Engineer: The target is a DUF5753 domain-containing protein from Klenkia: MTAPLPAHEVHREHLAEVVPLPVRSTPVVPLALAAELTSVSDKLLWVEYLTLGGTADLERFRAHLQQPDPAAAEHEVVLEALEAVLADEDVPVRVR

The starting nanobody, numbered sequentially along its chain, is: QVQLVESGGGLVQAGGSLRLSCTASGYTVSTAINAWYRQAPGKERELVAAIITNGSTKYADSVKGRFTISRDNTKNTVSLQMDSLKPEDTAVYYCNAFVFDSSGENGDQFWGQGTQVTVSS

The predicted pose of the binder on its target:
């Protein structure tokens, strides 16, 4: 039942595993999971999206949340909006 | 192999309590995002509660103040304490984990098979 380096306090012995245990790394979650995690409404999330430079109207924004298109121009700013609101909710994640 | 096994479901009268447990293997619960979802007949599956790697918790509005998600790193379990149960809470409850790969930059979801909770009025 141990993390890769339990030895009790400092544990470099698990470095033989594929990648070192992430130290305080920000987890990367898919957009769909991020949208489920936030308590902020779609409308307030859209306001944050606009503040970050987004240009889609609310209907287009909601459509992107329901069916993300990574090639769409609004995609990156939608990801940033989710990251920003989640950070304020003490859920610091990156979103892809 | 990641496996998630739920237990603790059953029949309970409204106002009662149940504690669901999810025993995880193949990953350490503190390194993942663990969640409980539920699905009532004729409805879509919905997120009920989640606990993030940093310990932060999120709840659906319909269960806030009544349900508590927790994890036990020693037993490698995730639990959902459900108090003040209502008939509307009747559903199949699923344990879920988003488990990160060795890079830490990607991951995948895993599901248990579900446990029935029935709240009678």
């Amino acid at each position: 039942m141990t993390a890769p380096l339990p030895a009790h306090e400092v544990h470099r012995e698990h470095l033989a595993e594929v990648v070192p245990l992430p130290v305080r790394s920000t987890p990367v979650v898919p957009l769909a999971l991020a949208a489920e995690l936030t308590s902020v409404s779609d409308k307030l999330l859209w306001v944050e999206y606009l503040t970050l430079g987004g240009t889609a109207d609310l209907e287009r924004f909601r459509a992107h949340l329901q069916q993300p298109d990574p090639a769409a121009a609004e995609h990156e700013v939608v990801l940033e909006a989710l990251e920003a609101v989640l950070a304020d909710e003490d859920v610091p994640v990156r979103v892809r | 192999q990641v496996q998630l096994v739920e237990s603790g479901g059953g029949l309970v009268q409204a106002g009662g309590s149940l504690r669901l447990s999810c025993t995880a293997s193949g990953y350490t619960v503190s390194t993942a995002i663990n969640a409980w979802y539920r699905q009532a007949p004729g409805k879509e599956r919905e997120l009920v509660a989640a606990i993030i790697t940093n310990g932060s918790t999120k709840y659906a509005d319909s269960v806030k103040g009544r349900f508590t998600i927790s994890r036990d790193n020693t037993k490698n379990t995730v639990s959902l304490q459900m108090d003040s149960l209502k008939p509307e809470d009747t559903a199949v409850y699923y344990c879920n984990a988003f488990v990160f790969d060795s890079s830490g930059e990607n991951g995948d979801q895993f599901w248990g098979q579900g446990t029935q909770v029935t709240v009678s009025s």

Analyst: All structures and binding effects here are computed predictions, not experimental findings.

Engineer: The first candidate makes Phe98Ile and Gln109Gly in the binder's CDR3. Phe98 rests on target Pro30 and Leu33, while Gln109 has no lasting contact. Does the pair favour or disfavour binding?

Analyst: It strongly disfavours predicted binding, and no reliable bound arrangement emerges. Isoleucine may cover that nonpolar patch poorly, or glycine may loosen the loop. The starting sequence remains the template, the design each candidate is built on.

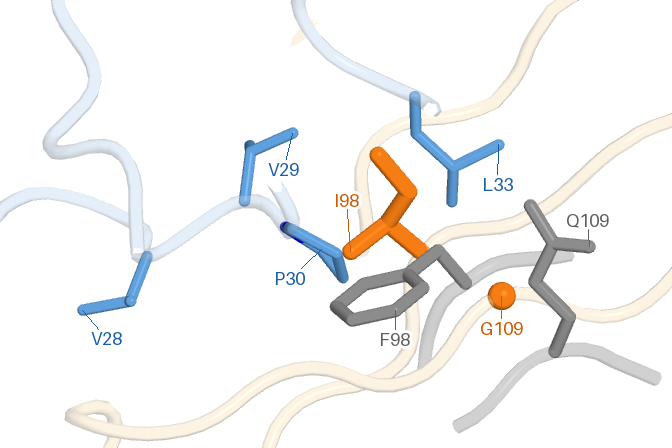
Phe98Ile and Gln109Gly with target Val28, Val29, Pro30 and Leu33; old side chains are gray, new ones orange and target residues blue. Throughout, dashed lines are the polar contacts of just the one model drawn; the text follows the consensus of the predictions, so the two can differ.

Engineer: Next come Ile33Thr in CDR1 and Phe100Leu in CDR3. Binder Ile33 grazes target Val29 and Leu33, and Phe100 lies against target Pro27 and Val29. If built, would this candidate beat the template?

Analyst: Probably not; it is predicted to fall far short. Its placement on the target becomes uncertain. Both substitutions reduce hydrophobic surface, so either could be responsible.

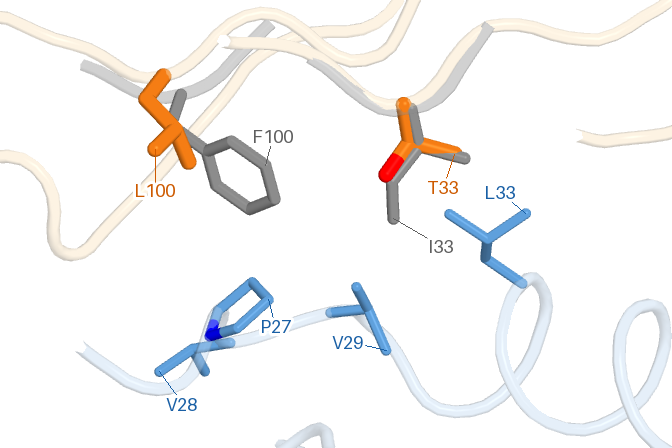
Ile33Thr and Phe100Leu laid onto the template's pose, with target Pro27, Val29 and Leu33.

Engineer: Binder Thr53 in CDR2 brushes target Pro27, and Ser102 in CDR3 has no regular partner. Would Thr53Ser with Ser102Arg be a step backward?

Analyst: Yes, modelled binding worsens. Neither new residue holds a contact, and binder Ser56 stops packing against target Asp90. CDR2 may sit less snugly, though the arginine's effect cannot be separated out.

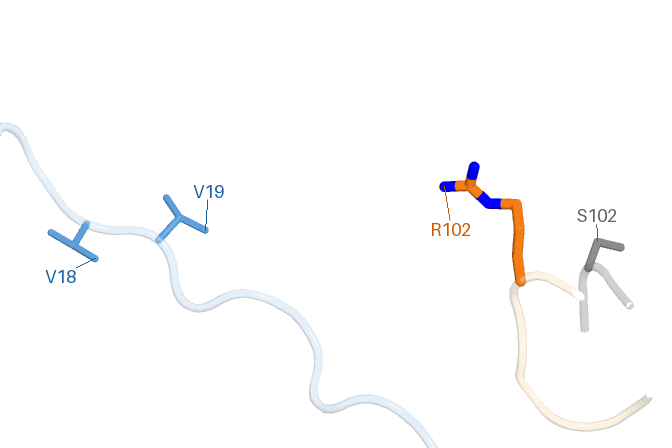
Ser102Arg with target Val18 and Val19.

Engineer: Glu105 in the binder's CDR3 lightly touches target Val28 and Arg96. If Glu105Ile were made, would binding suffer?

Analyst: Yes, it is expected to suffer badly. Isoleucine does pack against target Val28, but binder Ser56 again loses its packing on target Asp90. Removing a negative charge near target Arg96 may cost more than the nonpolar contact returns.

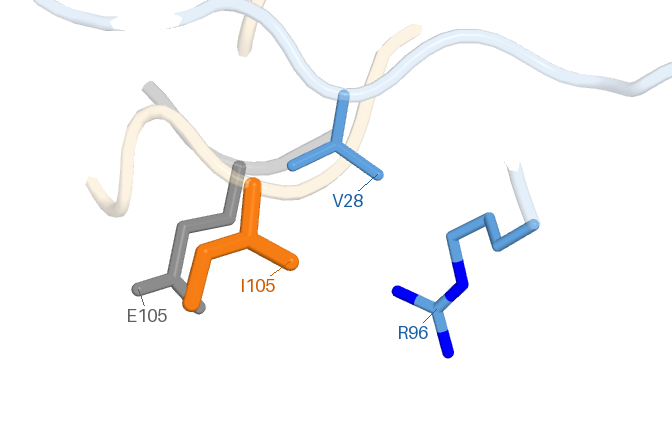
Glu105Ile with target Val28 and Arg96.

Engineer: Binder Phe98 sits on target Pro30 and Leu33, while Ser103 makes no consistent contact. Will Phe98Tyr with Ser103Thr let the binder engage more strongly?

Analyst: Yes, more strongly in the prediction, and this becomes the template. Tyr98 keeps the same partners, Thr103 grazes target Ser25, and the binder shifts position. Keeping the ring while adding a hydroxyl may suit this patch, but neither substitution can take the credit alone.

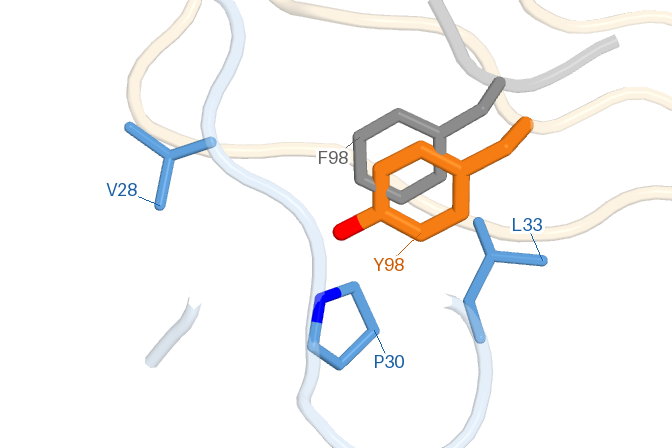
Phe98Tyr with target Val28, Pro30 and Leu33.

Engineer: In this template, Tyr98 covers target Pro30 and Leu33, and Glu105 packs against target Val28 with a backbone hydrogen bond to target Arg96. What is the expected affinity change for Tyr98Asn with Glu105Asp?

Analyst: A large predicted decrease, with no dependable binding geometry. Asparagine lacks the ring's broad face, and aspartate keeps the charge but shortens the reach, so packing may be lost at both positions.

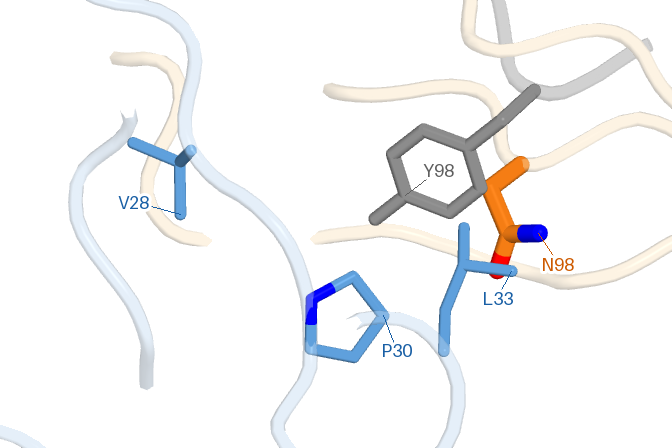
Tyr98Asn with target Val28, Pro30 and Leu33.

Engineer: Does Tyr98Leu alone, replacing the ring on target Pro30 and Leu33, favour or disfavour binding?

Analyst: It disfavours computed binding. Leucine meets target Val29 instead, the binder moves, and its Phe100 loses contact with that valine. Hydrophobicity alone seems insufficient at position 98; an aromatic ring probably spans the patch better.

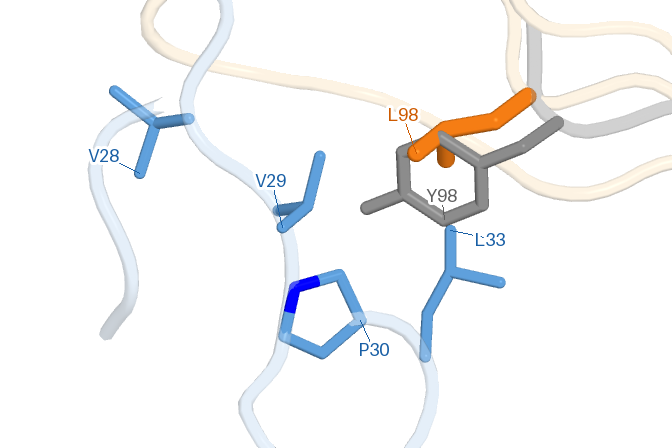
Tyr98Leu with target Val29, Pro30 and Leu33.

Engineer: Binder Phe100 rests against target Pro27 and Val29. Would a Phe100Ile candidate outdo the template?

Analyst: Probably not; predicted binding is far weaker. Isoleucine keeps only target Pro27. As the binder repositions, its Ile52 leaves target Leu37, its Asn54 loses a hydrogen bond to the backbone of target Asp90, and its Glu105 comes off target Val28. The flat ring may help seat the whole interface.

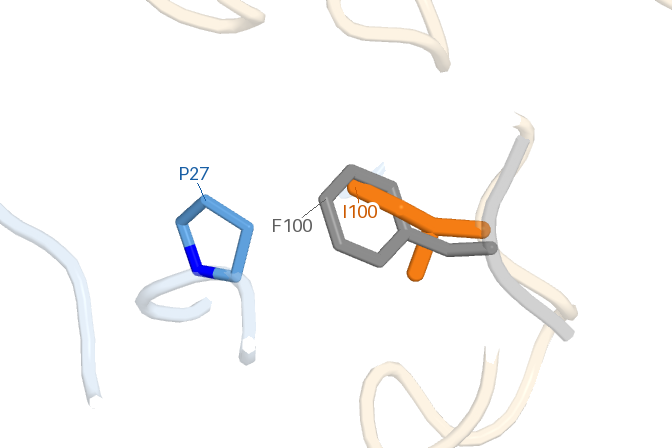
Phe100Ile with target Pro27, the old binder laid onto the new pose.

Engineer: Binder Ile33 now skims target Val29, Leu33 and Leu37. Would Ile33Asp be a step backward?

Analyst: Yes, modelled binding worsens sharply, and the binder finds no convincing placement. Although the old contacts are light, those neighbours are all hydrophobic, so a carboxylate would probably shed water without gaining a polar partner.

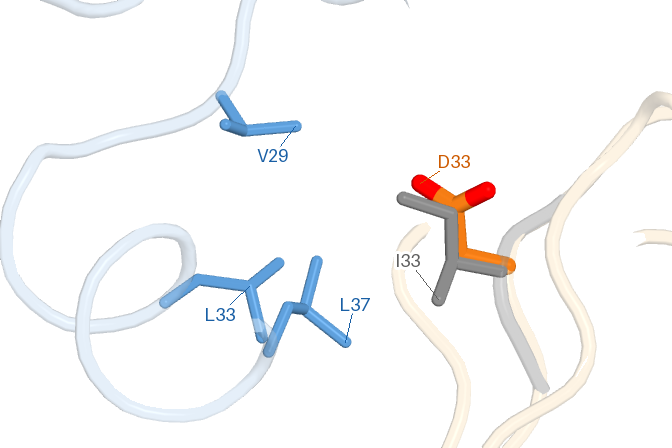
Ile33Asp laid onto the template's pose, with target Val29, Leu33 and Leu37.

Engineer: Phe100Tyr adds a hydroxyl to the binder ring that contacts target Pro27 and Val29. Would binding suffer?

Analyst: Yes, it is predicted to suffer. Tyrosine turns to target Val28, packing against it and hydrogen bonding to its backbone. The binder shifts, losing its Leu47 packing on target Glu36, its Ile52 packing on target Leu37 and its Asn54 bond to the backbone of target Asp90. Satisfying the hydroxyl may pull the other contacts out of register.

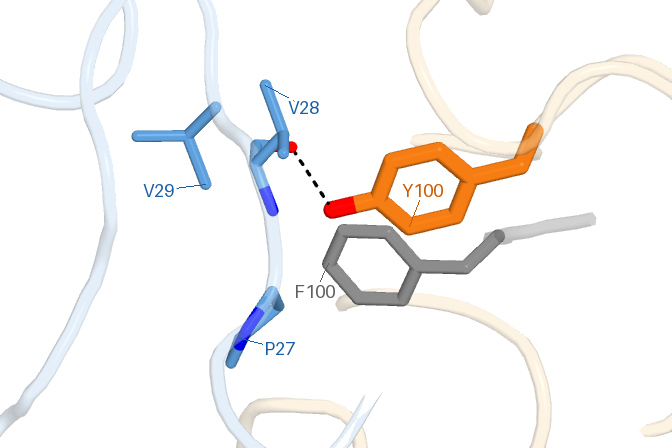
Phe100Tyr with target Pro27, Val28 and Val29.

Engineer: Binder Thr53 just reaches target Pro27. Framework Lys58 hydrogen bonds to target Ser39, forms a salt bridge with target Glu89 and leans on target Val91. Will Thr53Met with Lys58Asn engage the target more strongly?

Analyst: No, much less strongly, by prediction. In a shifted arrangement, Met53 packs against target Pro27, and Asn58 hydrogen bonds to target Ser39 and the backbone of target Leu37. Binder Ile33 gains packing on that leucine, and binder Asn54 gains a hydrogen bond to target Asp90. Losing the lysine's salt bridge and packing may outweigh these gains, though methionine could also contribute.

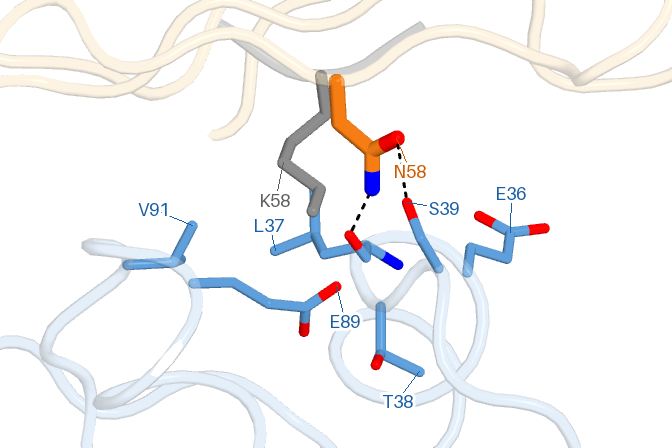
Lys58Asn with target Leu37, Ser39, Glu89 and Val91.

Engineer: Asn106 in the binder's CDR3 hydrogen bonds to target Arg96. What affinity change is expected for Asn106Gln?

Analyst: None to speak of in the prediction, so the template keeps Asn106. The binder moves and glutamine finds no stable partner, which suggests that this hydrogen bond contributes little.

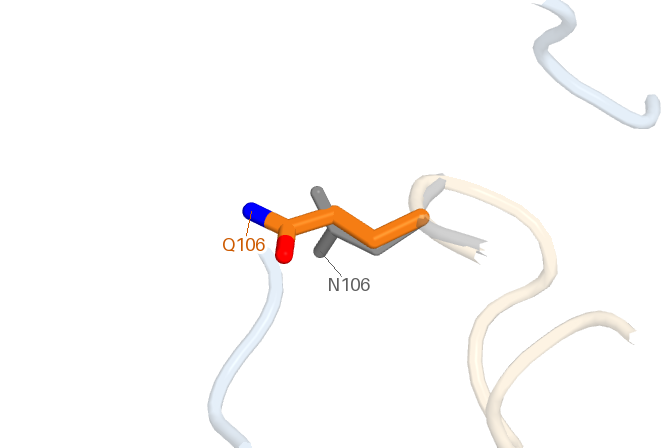
Asn106Gln, the old binder laid onto the new pose, with no target residue close enough to draw.

Engineer: Binder Ile33 lightly contacts target Val29, Leu33 and Leu37, and Asn106 bonds to target Arg96. Do Ile33Trp and Asn106Trp together favour or disfavour binding?

Analyst: They heavily disfavour modelled binding, leaving no trustworthy complex. Tryptophan may be too bulky for the space at position 33, but the second tryptophan cannot be ruled out.

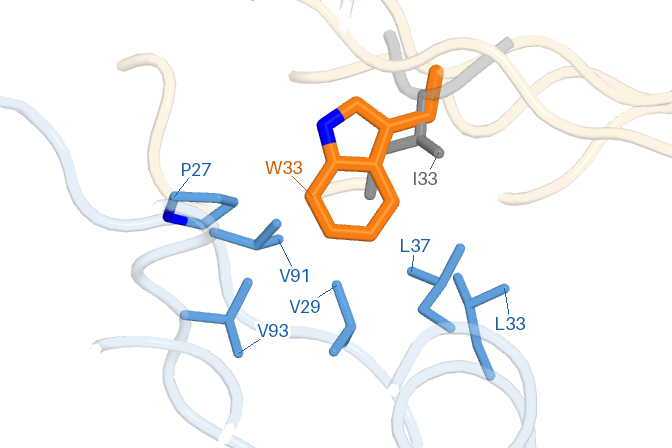
Ile33Trp with target Val29, Leu33, Leu37 and Val91.

Engineer: Binder Thr53 brushes target Pro27, and Asn54 hydrogen bonds to the backbone of target Asp90. Would Thr53Asp with Asn54Tyr set the binder back?

Analyst: Yes, predicted binding worsens greatly, and the new contacts are too uncertain to describe. Tyrosine replaces a compact hydrogen-bonding amide, while aspartate adds negative charge to a loop facing an acidic residue. Either might dislodge CDR2.

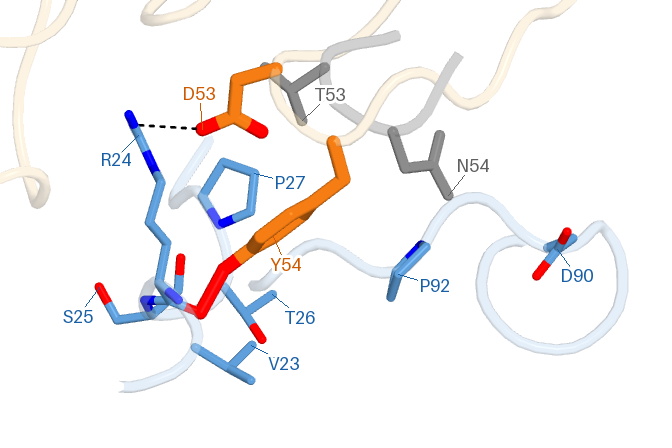
Thr53Asp and Asn54Tyr with target Ser25, Pro27, Asp90 and Pro92.

Engineer: Binder Ser56 nestles against target Asp90, hydrogen bonding to its backbone and side chain. If Ser56Asp were made, would binding suffer?

Analyst: Yes, computed binding suffers severely, with no well-defined bound position. The likely reason is that a hydrogen bond donor becomes a carboxylate, which would repel target Asp90.

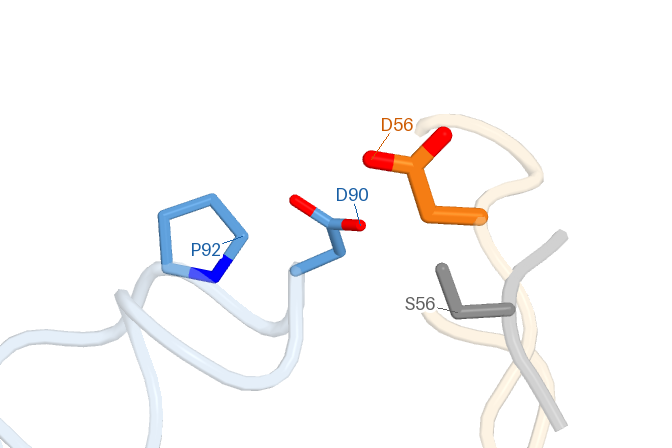
Ser56Asp with target Asp90 and Pro92.

Engineer: Gly104 in the binder's CDR3 makes a backbone-to-backbone hydrogen bond with target Val28. Will Gly104Tyr let the binder engage more strongly?

Analyst: Yes, it is predicted to bind more strongly, and it becomes the template. The binder adjusts its position, the backbone bond survives, and the new ring packs against target Pro27. Aromatic faces pair well with proline, so this added packing plausibly explains the gain.

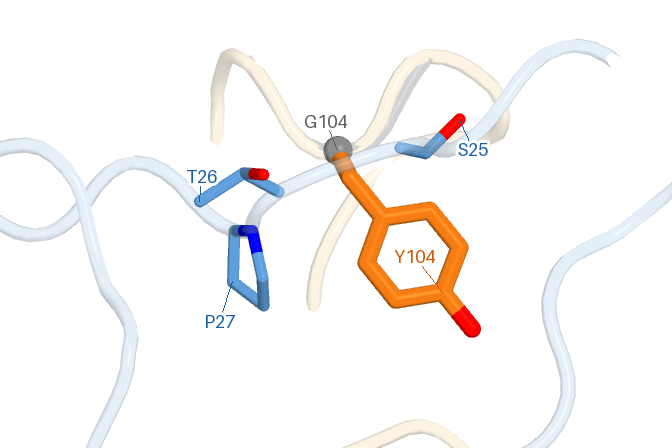
Gly104Tyr with target Ser25, Thr26 and Pro27.

Engineer: Which design is best overall?

Analyst: The one carrying Phe98Tyr, Ser103Thr and Gly104Tyr. It is predicted to bind far better than the starting nanobody, with a confidently modelled interface. Its sequence is: QVQLVESGGGLVQAGGSLRLSCTASGYTVSTAINAWYRQAPGKERELVAAIITNGSTKYADSVKGRFTISRDNTKNTVSLQMDSLKPEDTAVYYCNAYVFDSTYENGDQFWGQGTQVTVSS

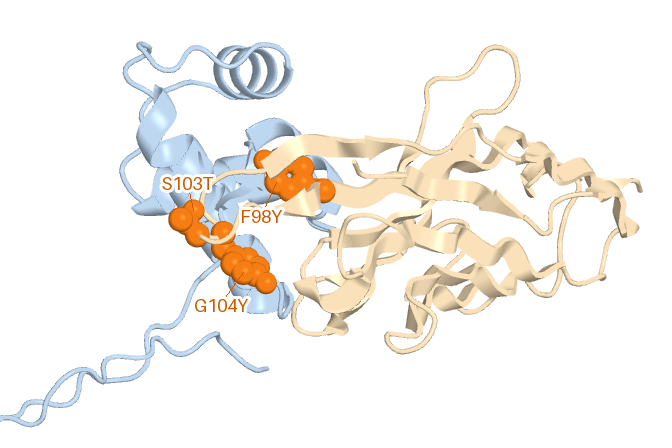
The whole final complex, with the target pale blue, the binder pale orange and side chains that differ from the start as orange spheres.

Engineer: What does this target want from a binder?

Analyst: The predictions favour aromatic CDR3 residues along the target's nonpolar stretch: Tyr98 on target Pro30 and Leu33, Phe100 on target Pro27 and Val29, and Tyr104 on target Pro27, with its backbone bonded to target Val28. Beside that valine, binder position 105 prefers glutamate to isoleucine.

On the target's acidic side, they favour small hydrogen bond donors, binder Asn54 and Ser56, facing target Asp90, and a long, positive Lys58 reaching target Glu89. The support for Asn54 and Lys58 comes only from their contacts and from paired substitutions. Binder Ile52 covers target Leu37 and Val91, and framework Tyr37 and Leu47 meet target Glu36, though no candidate varies them.

The predictions argue against aspartate at binder position 33 or 56, aliphatic replacements for the rings at 98 and 100, and even an added hydroxyl at 100. They favour adding packing while keeping the existing anchors, since a new contact can come with weaker predicted binding when established ones are lost.